Designing a minibinder against a DUF1877 family protein

The binder covers a surface made mostly of loops on a DUF1877 family protein from Bacteroidota. Target Met3, Trp44, Ile56, Tyr57 and Phe65 form a hydrophobic patch, which leads past Tyr82 to a charged region around Arg72 and Asp75. The starting minibinder lays its first helix across both.

Target sequence: MSMIGILLRVTAIELEAFRTDSSLLIEKLNNEEEPNLIDIDKAWAGIIFLIDKQTIYDGPDSILFGRRVIDRKQDLGYGPAYYFIPDQVKESNERILRISEEELRNNYDAKAMMEAEVYPEIWEDEEAGFNYLLSFFKKVQSFYAKASSNNEAIITFLN

Starting binder: MPRKRRLTRVERFLFIRRLMDAFEDEDDEDDEEIRRLIRRLLNEEDEEEFEELFEMALSYFSSSDEAERFIRRMDRFREEVR

A model of the two together, with the target as the first chain:
């Protein structure tokens, strides 16, 4: 099963339009040159583990899965799109902007991650697994910083 | 007789997210998404897995009022798909 994490920065005005008519989100996503979109591959569950020191399965809320849904009947591959309003984005940015590479490395625990079945369960090779997560964590960190500075919302989904 | 494959942990997580996402429409008495998910599990003939997923979903709610509404809604749908 290949589940790809997608994040999209949007203005508050765009967010409200998508909440009113979710087909507009599909139109935006069909733009192959969308500059405010990042793809974090299969790293989404591992990144959450490094940030929260718990599996994504231990609770419903994270920087990628919240309680606000664009349209619960819109399936973008592996569920609907979630959204985080600008204030939530700023809070998440404050949480993650100070996380160092050393801290992330200390949080990486191959045995724990494999025992917890952290998707996609490739964590036994510590060097490869950590470098993979670190590269995508840096993308997420930069993405949140940009969204925060622009007072933007973030939309997330699995594809 | 062979049993159906148990859901992986990530599959269980995604199932729970779909249930939670569908929960918000308390006044929608014809919630086809929840009904389809329940029918799928019951047709898999794995009542133990259904109960495990149900307990996991309950742990995700932040208040007893939300949990009670979820229980009532799920009980209604279970009766409807029997």
């Amino acid at each position: 099963m290949s589940m790809i994490g997608i994040l999209l920065r949007v203005t508050a005005i765009e967010l409200e339009a998508f909440r009113t008519d979710s087909s507009l989100l599909i139109e935006k996503l069909n733009n192959e040159e969308e500059p405010n979109l990042i793809d974090i591959d299969k790293a989404w569950a591992g990144i959450i583990f490094l940030i929260d020191k718990q599996t994504i399965y231990d609770g419903p809320d994270s920087i990628l899965f919240g309680r606000r849904v664009i349209d619960r009947k819109q399936d973008l591959g592996y569920g609907p799109a979630y959204y985080f309003i600008p204030d939530q984005v700023k809070e998440s940015n404050e949480r993650i902007l100070r996380i160092s590479e050393e801290e992330l490395r200390n949080n990486y625990d191959a045995k724990a991650m494999m025992e917890a079945e952290v998707y996609p369960e490739i964590w036994e090779d510590e060097e490869a697994g950590f470098n993979y997560l670190l590269s995508f964590f840096k993308k997420v960190q930069s993405f949140y910083a940009k969204a925060s500075s622009n007072n933007e919302a973030i939309i997330t989904f699995l594809n | 007789m062979p049993r159906k494959r148990r859901l992986t942990r990530v599959e269980r997580f995604l199932f729970i997210r779909r249930l939670m996402d569908a929960f918000e429409d308390e006044d929608d008495e014809d919630d086809e998404e929840i009904r389809r998910l329940i029918r799928r599990l019951l047709n898999e003939e794995d009542e133990e897995e259904f109960e495990e997923l149900f307990e996991m979903a309950l742990s995700y709610f932040s208040s007893s009022d939300e949990a009670e509404r979820f229980i009532r809604r799920m009980d209604r749908f279970r009766e409807e798909v029997r």

The structures and binding effects described here, however plausible, are computed predictions and not measurements. Each round makes one or more swaps in the running best, initially the starting binder. Swapped residues always belong to the binder, and the partners they touch belong to the target.

1. R18E reverses the charge of Arg18, which forms a salt bridge with target Asp75. With this swap, the predicted verdict for binding is improvement. Glu18 rests against target Pro80 and the binder shifts, bringing its Leu14 to target Leu158 and its Ala22 to target Arg72. The new seating may be worth more than the lost bridge. R18E carries forward.

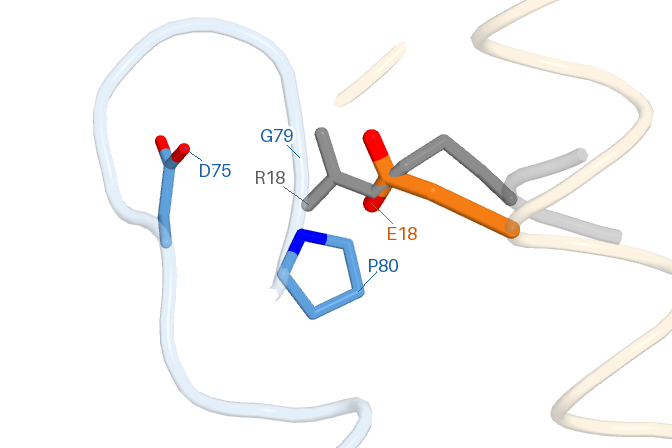
R18E is shown near Asp75, Gly79 and Pro80, with the old side chain gray, the new one orange and target residues blue. The close-ups each come from a single predicted structure, whose polar contacts are dashed; the description keeps to bonds found in a majority of the models.

2. R9Q+E11D alters Arg9, which lies against target Tyr57 and Glu117 and hydrogen-bonds to the Ala116 backbone, and Glu11, which touches target Met1 and Met3. The predicted affinity trails that of the running best by far. No reliable bound arrangement emerges. Both side chains shorten, so lost reach may matter, but neither can be blamed alone. Both are dropped.

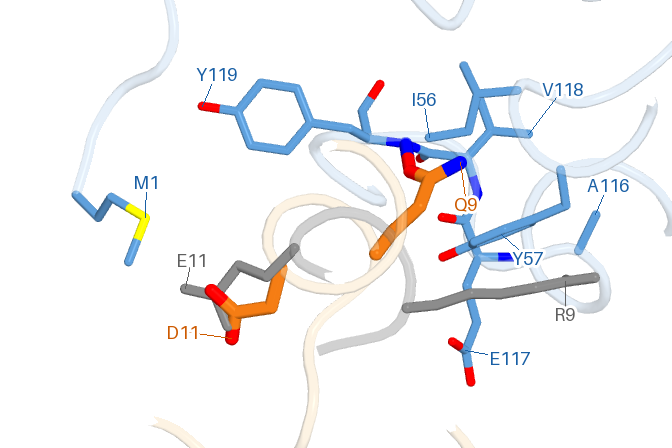
R9Q+E11D is shown with target Met1, Tyr57, Ala116 and Glu117.

3. R73L replaces Arg73, in the binder's fourth helix, which pairs with target Asp75. Probably, this leaves the binder holding the target much less tightly in the model. Its placement becomes uncertain. Leucine cannot form the salt bridge, which may matter in this version of the binder. Arg73 stays.

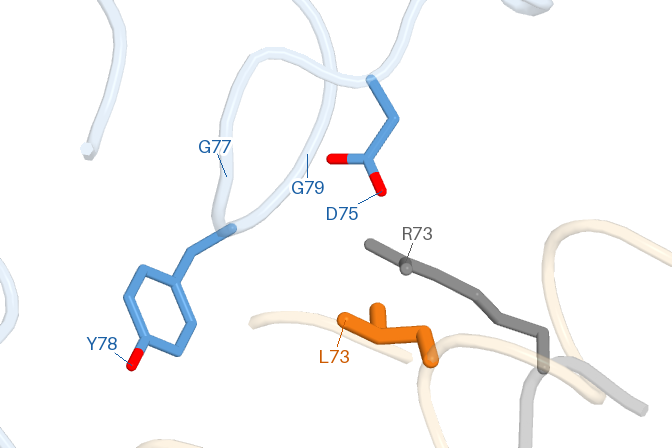
R73L is shown with target Asp75, Gly77 and Tyr78.

4. F13W+E18W+D65E changes Phe13, nestled against target Ile56, Tyr57 and Phe65; Glu18, on target Pro80; and Asp65, which has no lasting partner. The predicted effect on binding: probable impairment. Trp13 adds target Trp44 and a hydrogen bond to the Ile56 backbone, but Trp18 and Glu65 find nothing steady. The contacts with target Pro80 and Leu158 disappear, perhaps outweighing that gain. None is kept.

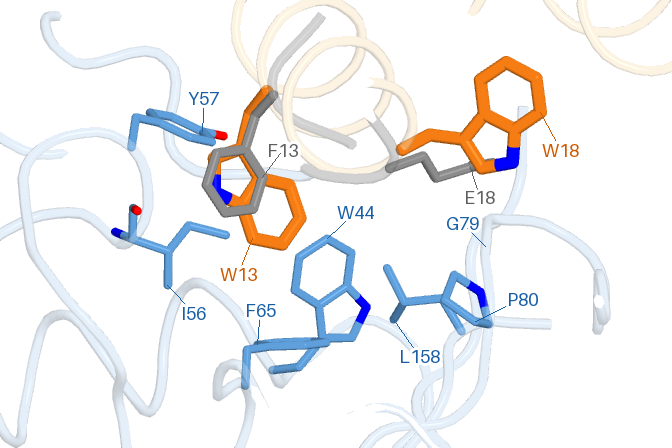
F13W and E18W are shown with target Trp44, Ile56, Tyr57 and Pro80.

5. R17A+E66D changes Arg17, which lies on target Phe65 and Tyr82 and hydrogen-bonds to the Gly66 backbone, and Glu66, which pairs with target Arg72. The computed verdict is severe impairment. The binder finds no dependable position. Alanine cannot supply arginine's reach or side-chain hydrogen bond, and aspartate may fall short of Arg72, so either could be responsible. Both are dropped.

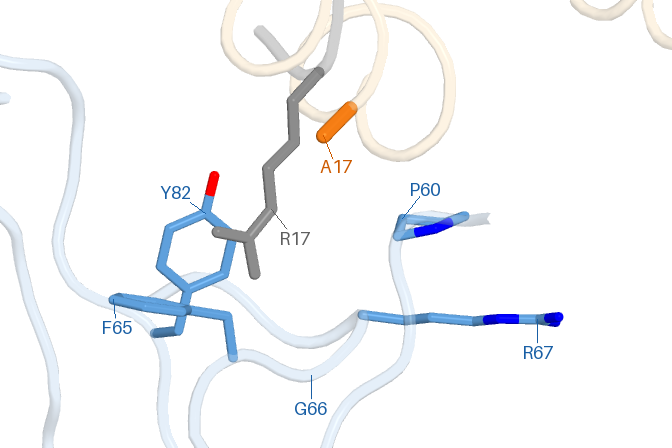
R17A is shown with target Phe65, Gly66 and Tyr82.

6. R9Q+F13W+D25N changes Arg9, beside target Tyr57, Ala116 and Glu117; Phe13, in the hydrophobic patch; and Asp25, salt-bridged to target Arg72. The expected affinity falls below that of the running best. The binder shifts, and Trp13 again bonds to the target's Ile56 backbone. Gln9 keeps Tyr57 and Glu117 but loses the Ala116 bond, while neutral Asn25 lets go of Arg72. These polar losses plausibly hurt, and the set is discarded.

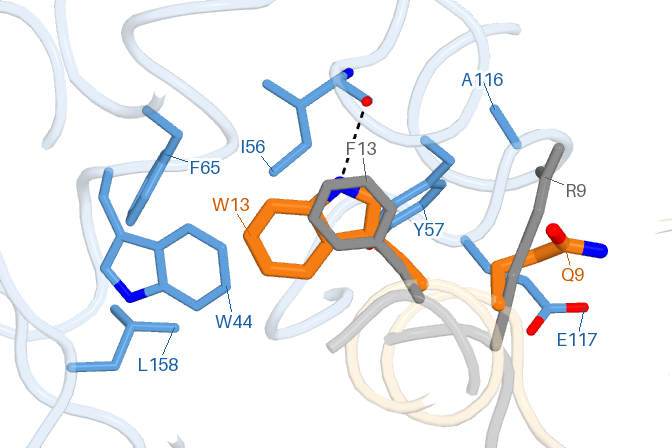
F13W and R9Q are shown with target Ile56, Tyr57, Ala116 and Glu117.

7. F13W+R76K+V81P changes Phe13, on target Ile56, Tyr57 and Phe65, along with Arg76 and Val81, which lack steady partners. The model suggests that this leaves the binder gripping more tightly. Trp13 keeps the packing and adds the Ile56 backbone bond, as its indole NH allows. Lys76 only grazes target Asp75, Pro81 holds nothing steadily, and binder Arg9 gains a bridge to target Asp58. Tryptophan is an attractive explanation, though it is not tested alone. All three carry forward.

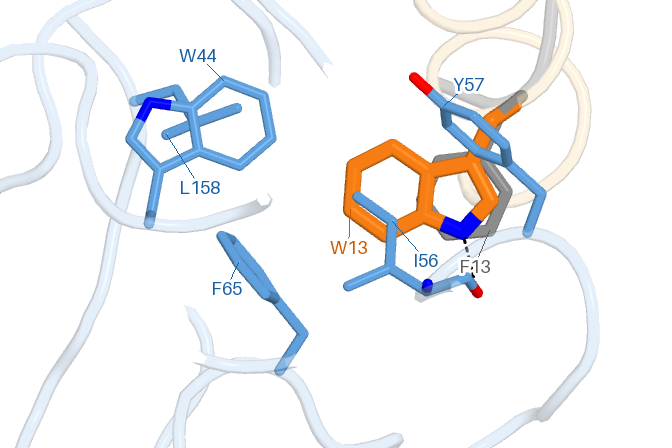
F13W is shown with target Trp44, Ile56, Tyr57 and Phe65.

8. E18W puts a large ring in place of Glu18, which touches target Pro80. The predicted effect: probable impairment, and a large one. Trp18 covers target Gly79 and Pro80, but binder Asp21 loses its bridge to target Arg67 and its contact with Arg72. The bulk seems to disturb the next turn of the helix. Glu18 stays.

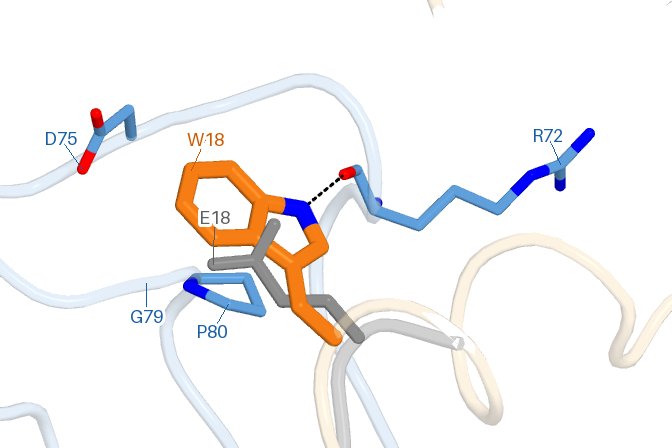
E18W is shown with target Arg72, Gly79 and Pro80.

9. L14I+L42R changes Leu14, against target Met3 and Leu158, and Leu42, a second-helix residue without a steady partner. If both are introduced, the modelled verdict is improvement. Ile14 keeps its neighbours and adds target Tyr78, which binder Phe77 now touches too, while Arg42 hydrogen-bonds to the target's Asp58 backbone. Better hydrophobic fit, the new polar link or both could be helping. Both carry forward.

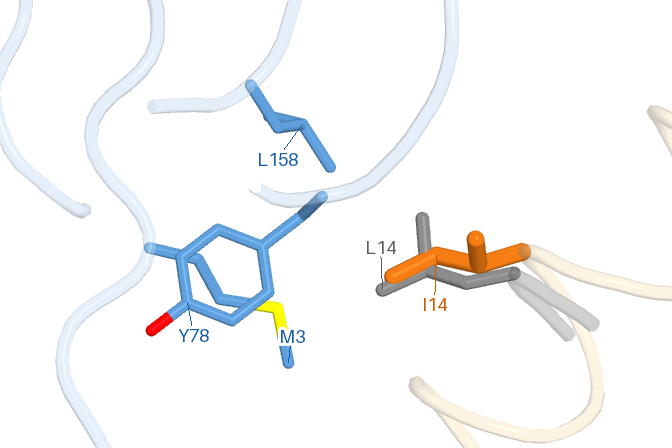
L14I is shown with target Met3, Tyr78 and Leu158.

10. E18W is applied to this updated binder, where Glu18 still rests on target Pro80. Its predicted affinity trails that of the running best. Trp18 moves onto target Tyr78 and Gly79, while binder Arg17 leaves target Phe65, and binder Asp21 and Ala22 stop packing on target Arg72. The ring apparently gains contacts at its neighbours' expense, and it is not kept.

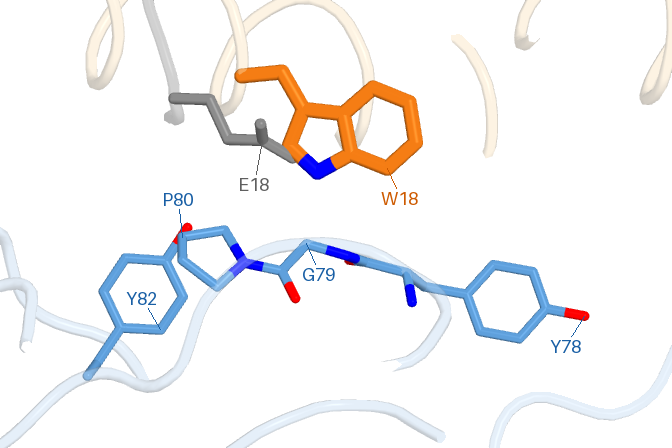
E18W is shown with target Tyr78, Gly79 and Pro80.

11. E18W+D65E changes Glu18, on target Pro80, and the unpartnered Asp65. Predicted binding is probably much looser. Trp18 lies on target Asp75 and Gly79, and the same packing on Phe65 and Arg72 is lost. Glu65 has no lasting partner, so the contacts do not explain the steeper drop than in round 10. Neither is kept.

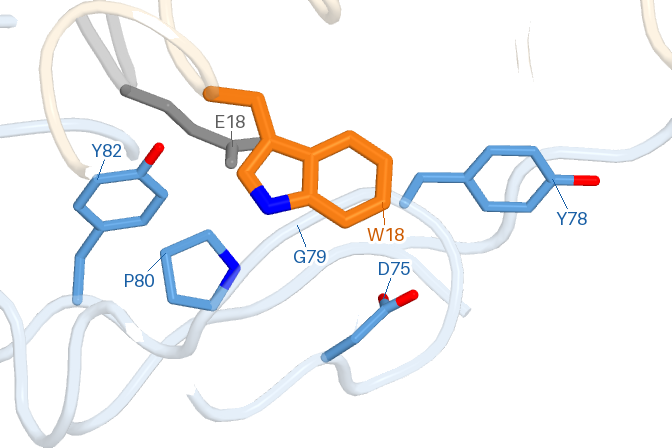
E18W is shown with target Asp75, Gly79 and Pro80.

12. R9K+E24D changes Arg9, which touches target Tyr57 and Glu117 and bonds to Asp58 and Ala116, and Glu24, which bridges to target Arg67 and lies against Arg68. The computed effect: probable impairment. Lys9 keeps the packing but loses both polar links, and Asp24 keeps only its bridge. Preserving charge seems insufficient when shape and reach change. Both are dropped.

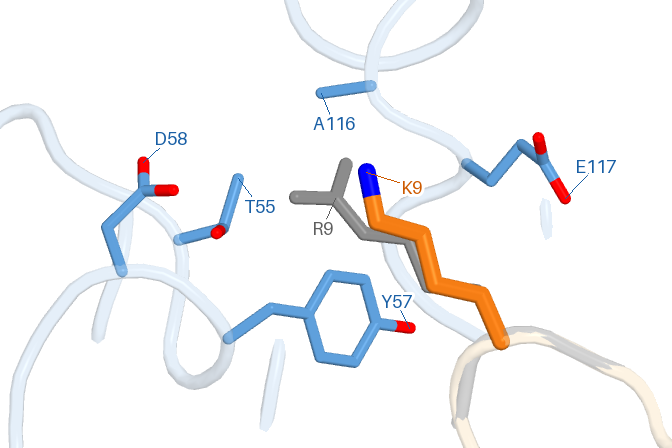
R9K is shown with target Tyr57, Asp58, Ala116 and Glu117.

13. R17K+E18W+R73L changes Arg17, on target Phe65, Gly66 and Tyr82; Glu18, on target Pro80; and Arg73, paired with target Asp75. The predicted verdict is impairment. Lys17 keeps Gly66 and Tyr82 but loses Phe65, Trp18 spreads over Asp75, Gly79 and Pro80, and Leu73 settles on Tyr78. Packing on target Arg72 again recedes, which may contribute. The running best stands.

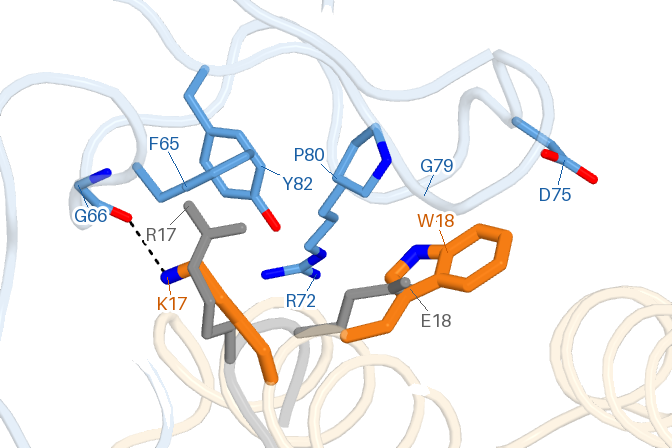
R17K and E18W are shown with target Phe65, Gly66, Arg72 and Pro80.

14. R17K+E18W changes only Arg17, on target Phe65, Gly66 and Tyr82, and Glu18, on target Pro80. The expected affinity lies far below that of the running best. Lys17 again misses Phe65, Trp18 covers Tyr78, Gly79 and Pro80, and packing on target Arg72 and Leu158 is lost. Comparison with round 13 shows Leu73 softening the damage here, perhaps through Tyr78, so its effect depends on context. Both swaps are discarded.

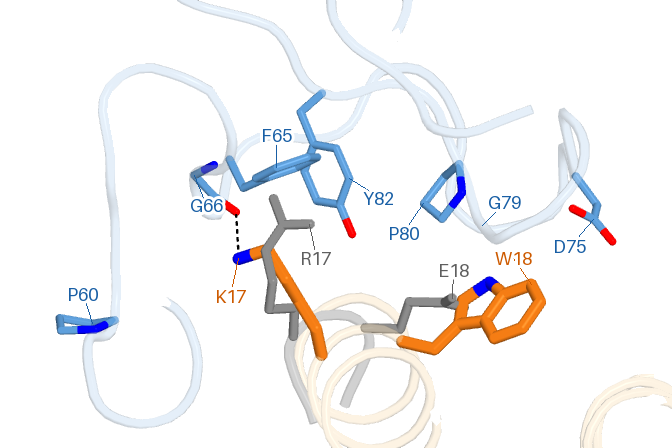
R17K+E18W is shown with target Phe65, Gly79, Pro80 and Tyr82.

15. R17S+A22I+E24A changes Arg17, on target Phe65, Gly66 and Tyr82; Ala22, against target Arg72; and Glu24, on target Arg67 and Arg68. In the model, this probably leaves the binder far less tightly bound. Ser17 only brushes Tyr82, Ile22 stays on Arg72, and Ala24 has no steady partner. Removing two long, charged side chains likely costs much of the polar grip. None is kept.

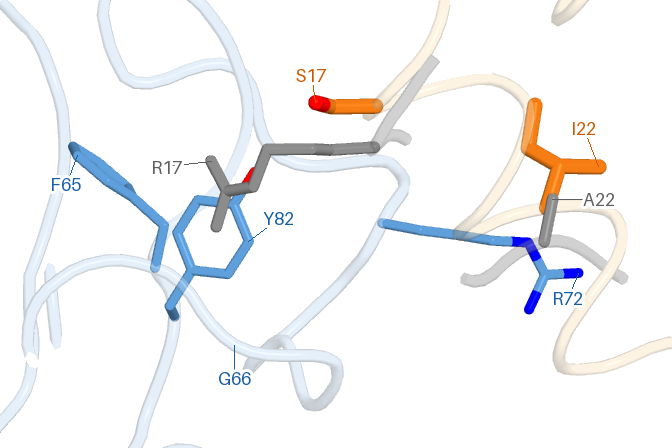
R17S and A22I are shown with target Phe65, Arg72 and Tyr82.

16. V10I+A22G changes Val10, among target Met3, Trp44, Tyr57 and Tyr119, and Ala22, against target Arg72. The predicted effect: probable heavy impairment. Ile10 keeps the same partners, while Gly22 hardly reaches Arg72. Glycine may loosen the helix or isoleucine may crowd its pocket, and this round cannot separate the two. Both are dropped.

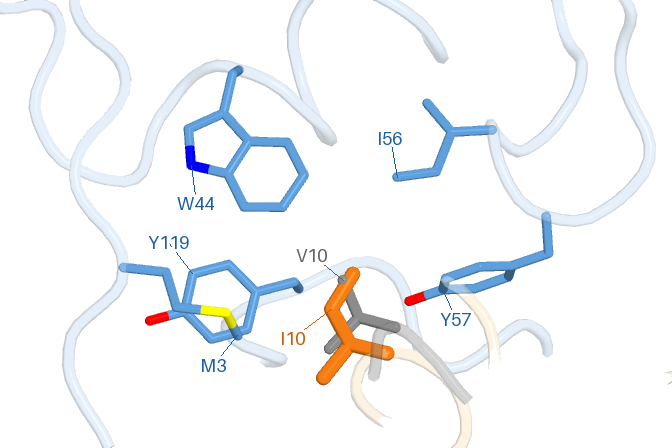
V10I is shown with target Met3, Trp44, Tyr57 and Tyr119.

17. E18W+A22I enlarges Glu18, on target Pro80, and Ala22, on target Arg72. With both introduced, the computed verdict is strong impairment. Trp18 lies on target Asp75 and Gly79, Ile22 scarcely meets Arg72, and binder Glu24 loses its bridge to target Arg67. Added bulk on successive turns may push the helix from the charged region. Neither is kept.

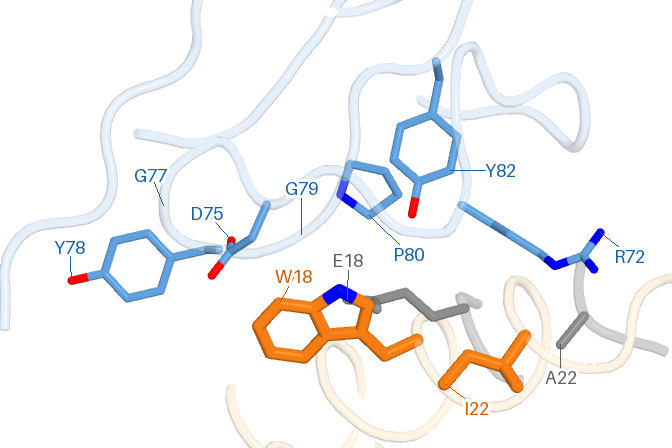
E18W+A22I is shown with target Arg72, Asp75, Gly79 and Pro80.

The best design overall comes from round 9 and carries F13W+L14I+R18E+L42R+R76K+V81P. It is predicted to bind far better than the starting binder, with a confidently modelled interface.

Final binder: MPRKRRLTRVERWIFIRELMDAFEDEDDEDDEEIRRLIRRLRNEEDEEEFEELFEMALSYFSSSDEAERFIRRMDKFREEPR

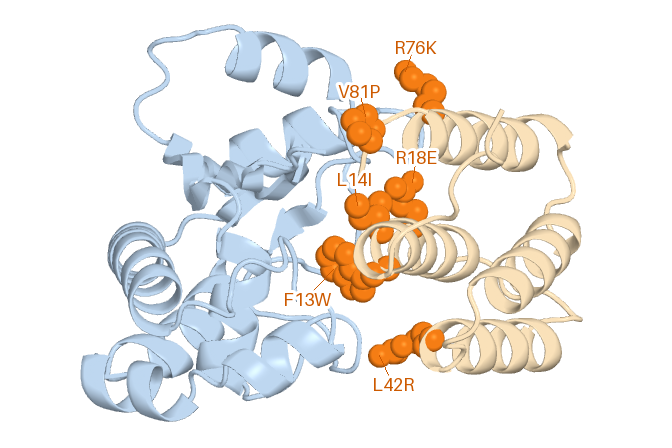
The final complex is shown with the target pale blue, the binder pale orange and the side chains that differ from the start as orange spheres.

For this target, the predictions favor a first helix that is hydrophobic at one end of the interface and charged at the other. Binder Val10, Trp13 and Ile14 fill the hydrophobic patch, with tryptophan also bonding to the target's Ile56 backbone. Arginines at binder positions 9 and 17 combine packing with backbone hydrogen bonds. Acidic binder residues 21, 24 and 25 meet target Arg67, Arg68 and Arg72. From the other helices, binder Arg42 reaches target Asp58, Glu66 pairs with target Arg72, and Arg73 pairs with target Asp75.

The most direct evidence concerns binder position 18, where the predictions favor glutamate over both arginine and tryptophan. They also favor keeping alanine at 22 and avoiding shorter side chains at 9, 17 and 24, although those swaps are only tested in combination. Above all, they discourage bulk that makes its own contacts while displacing its neighbours'.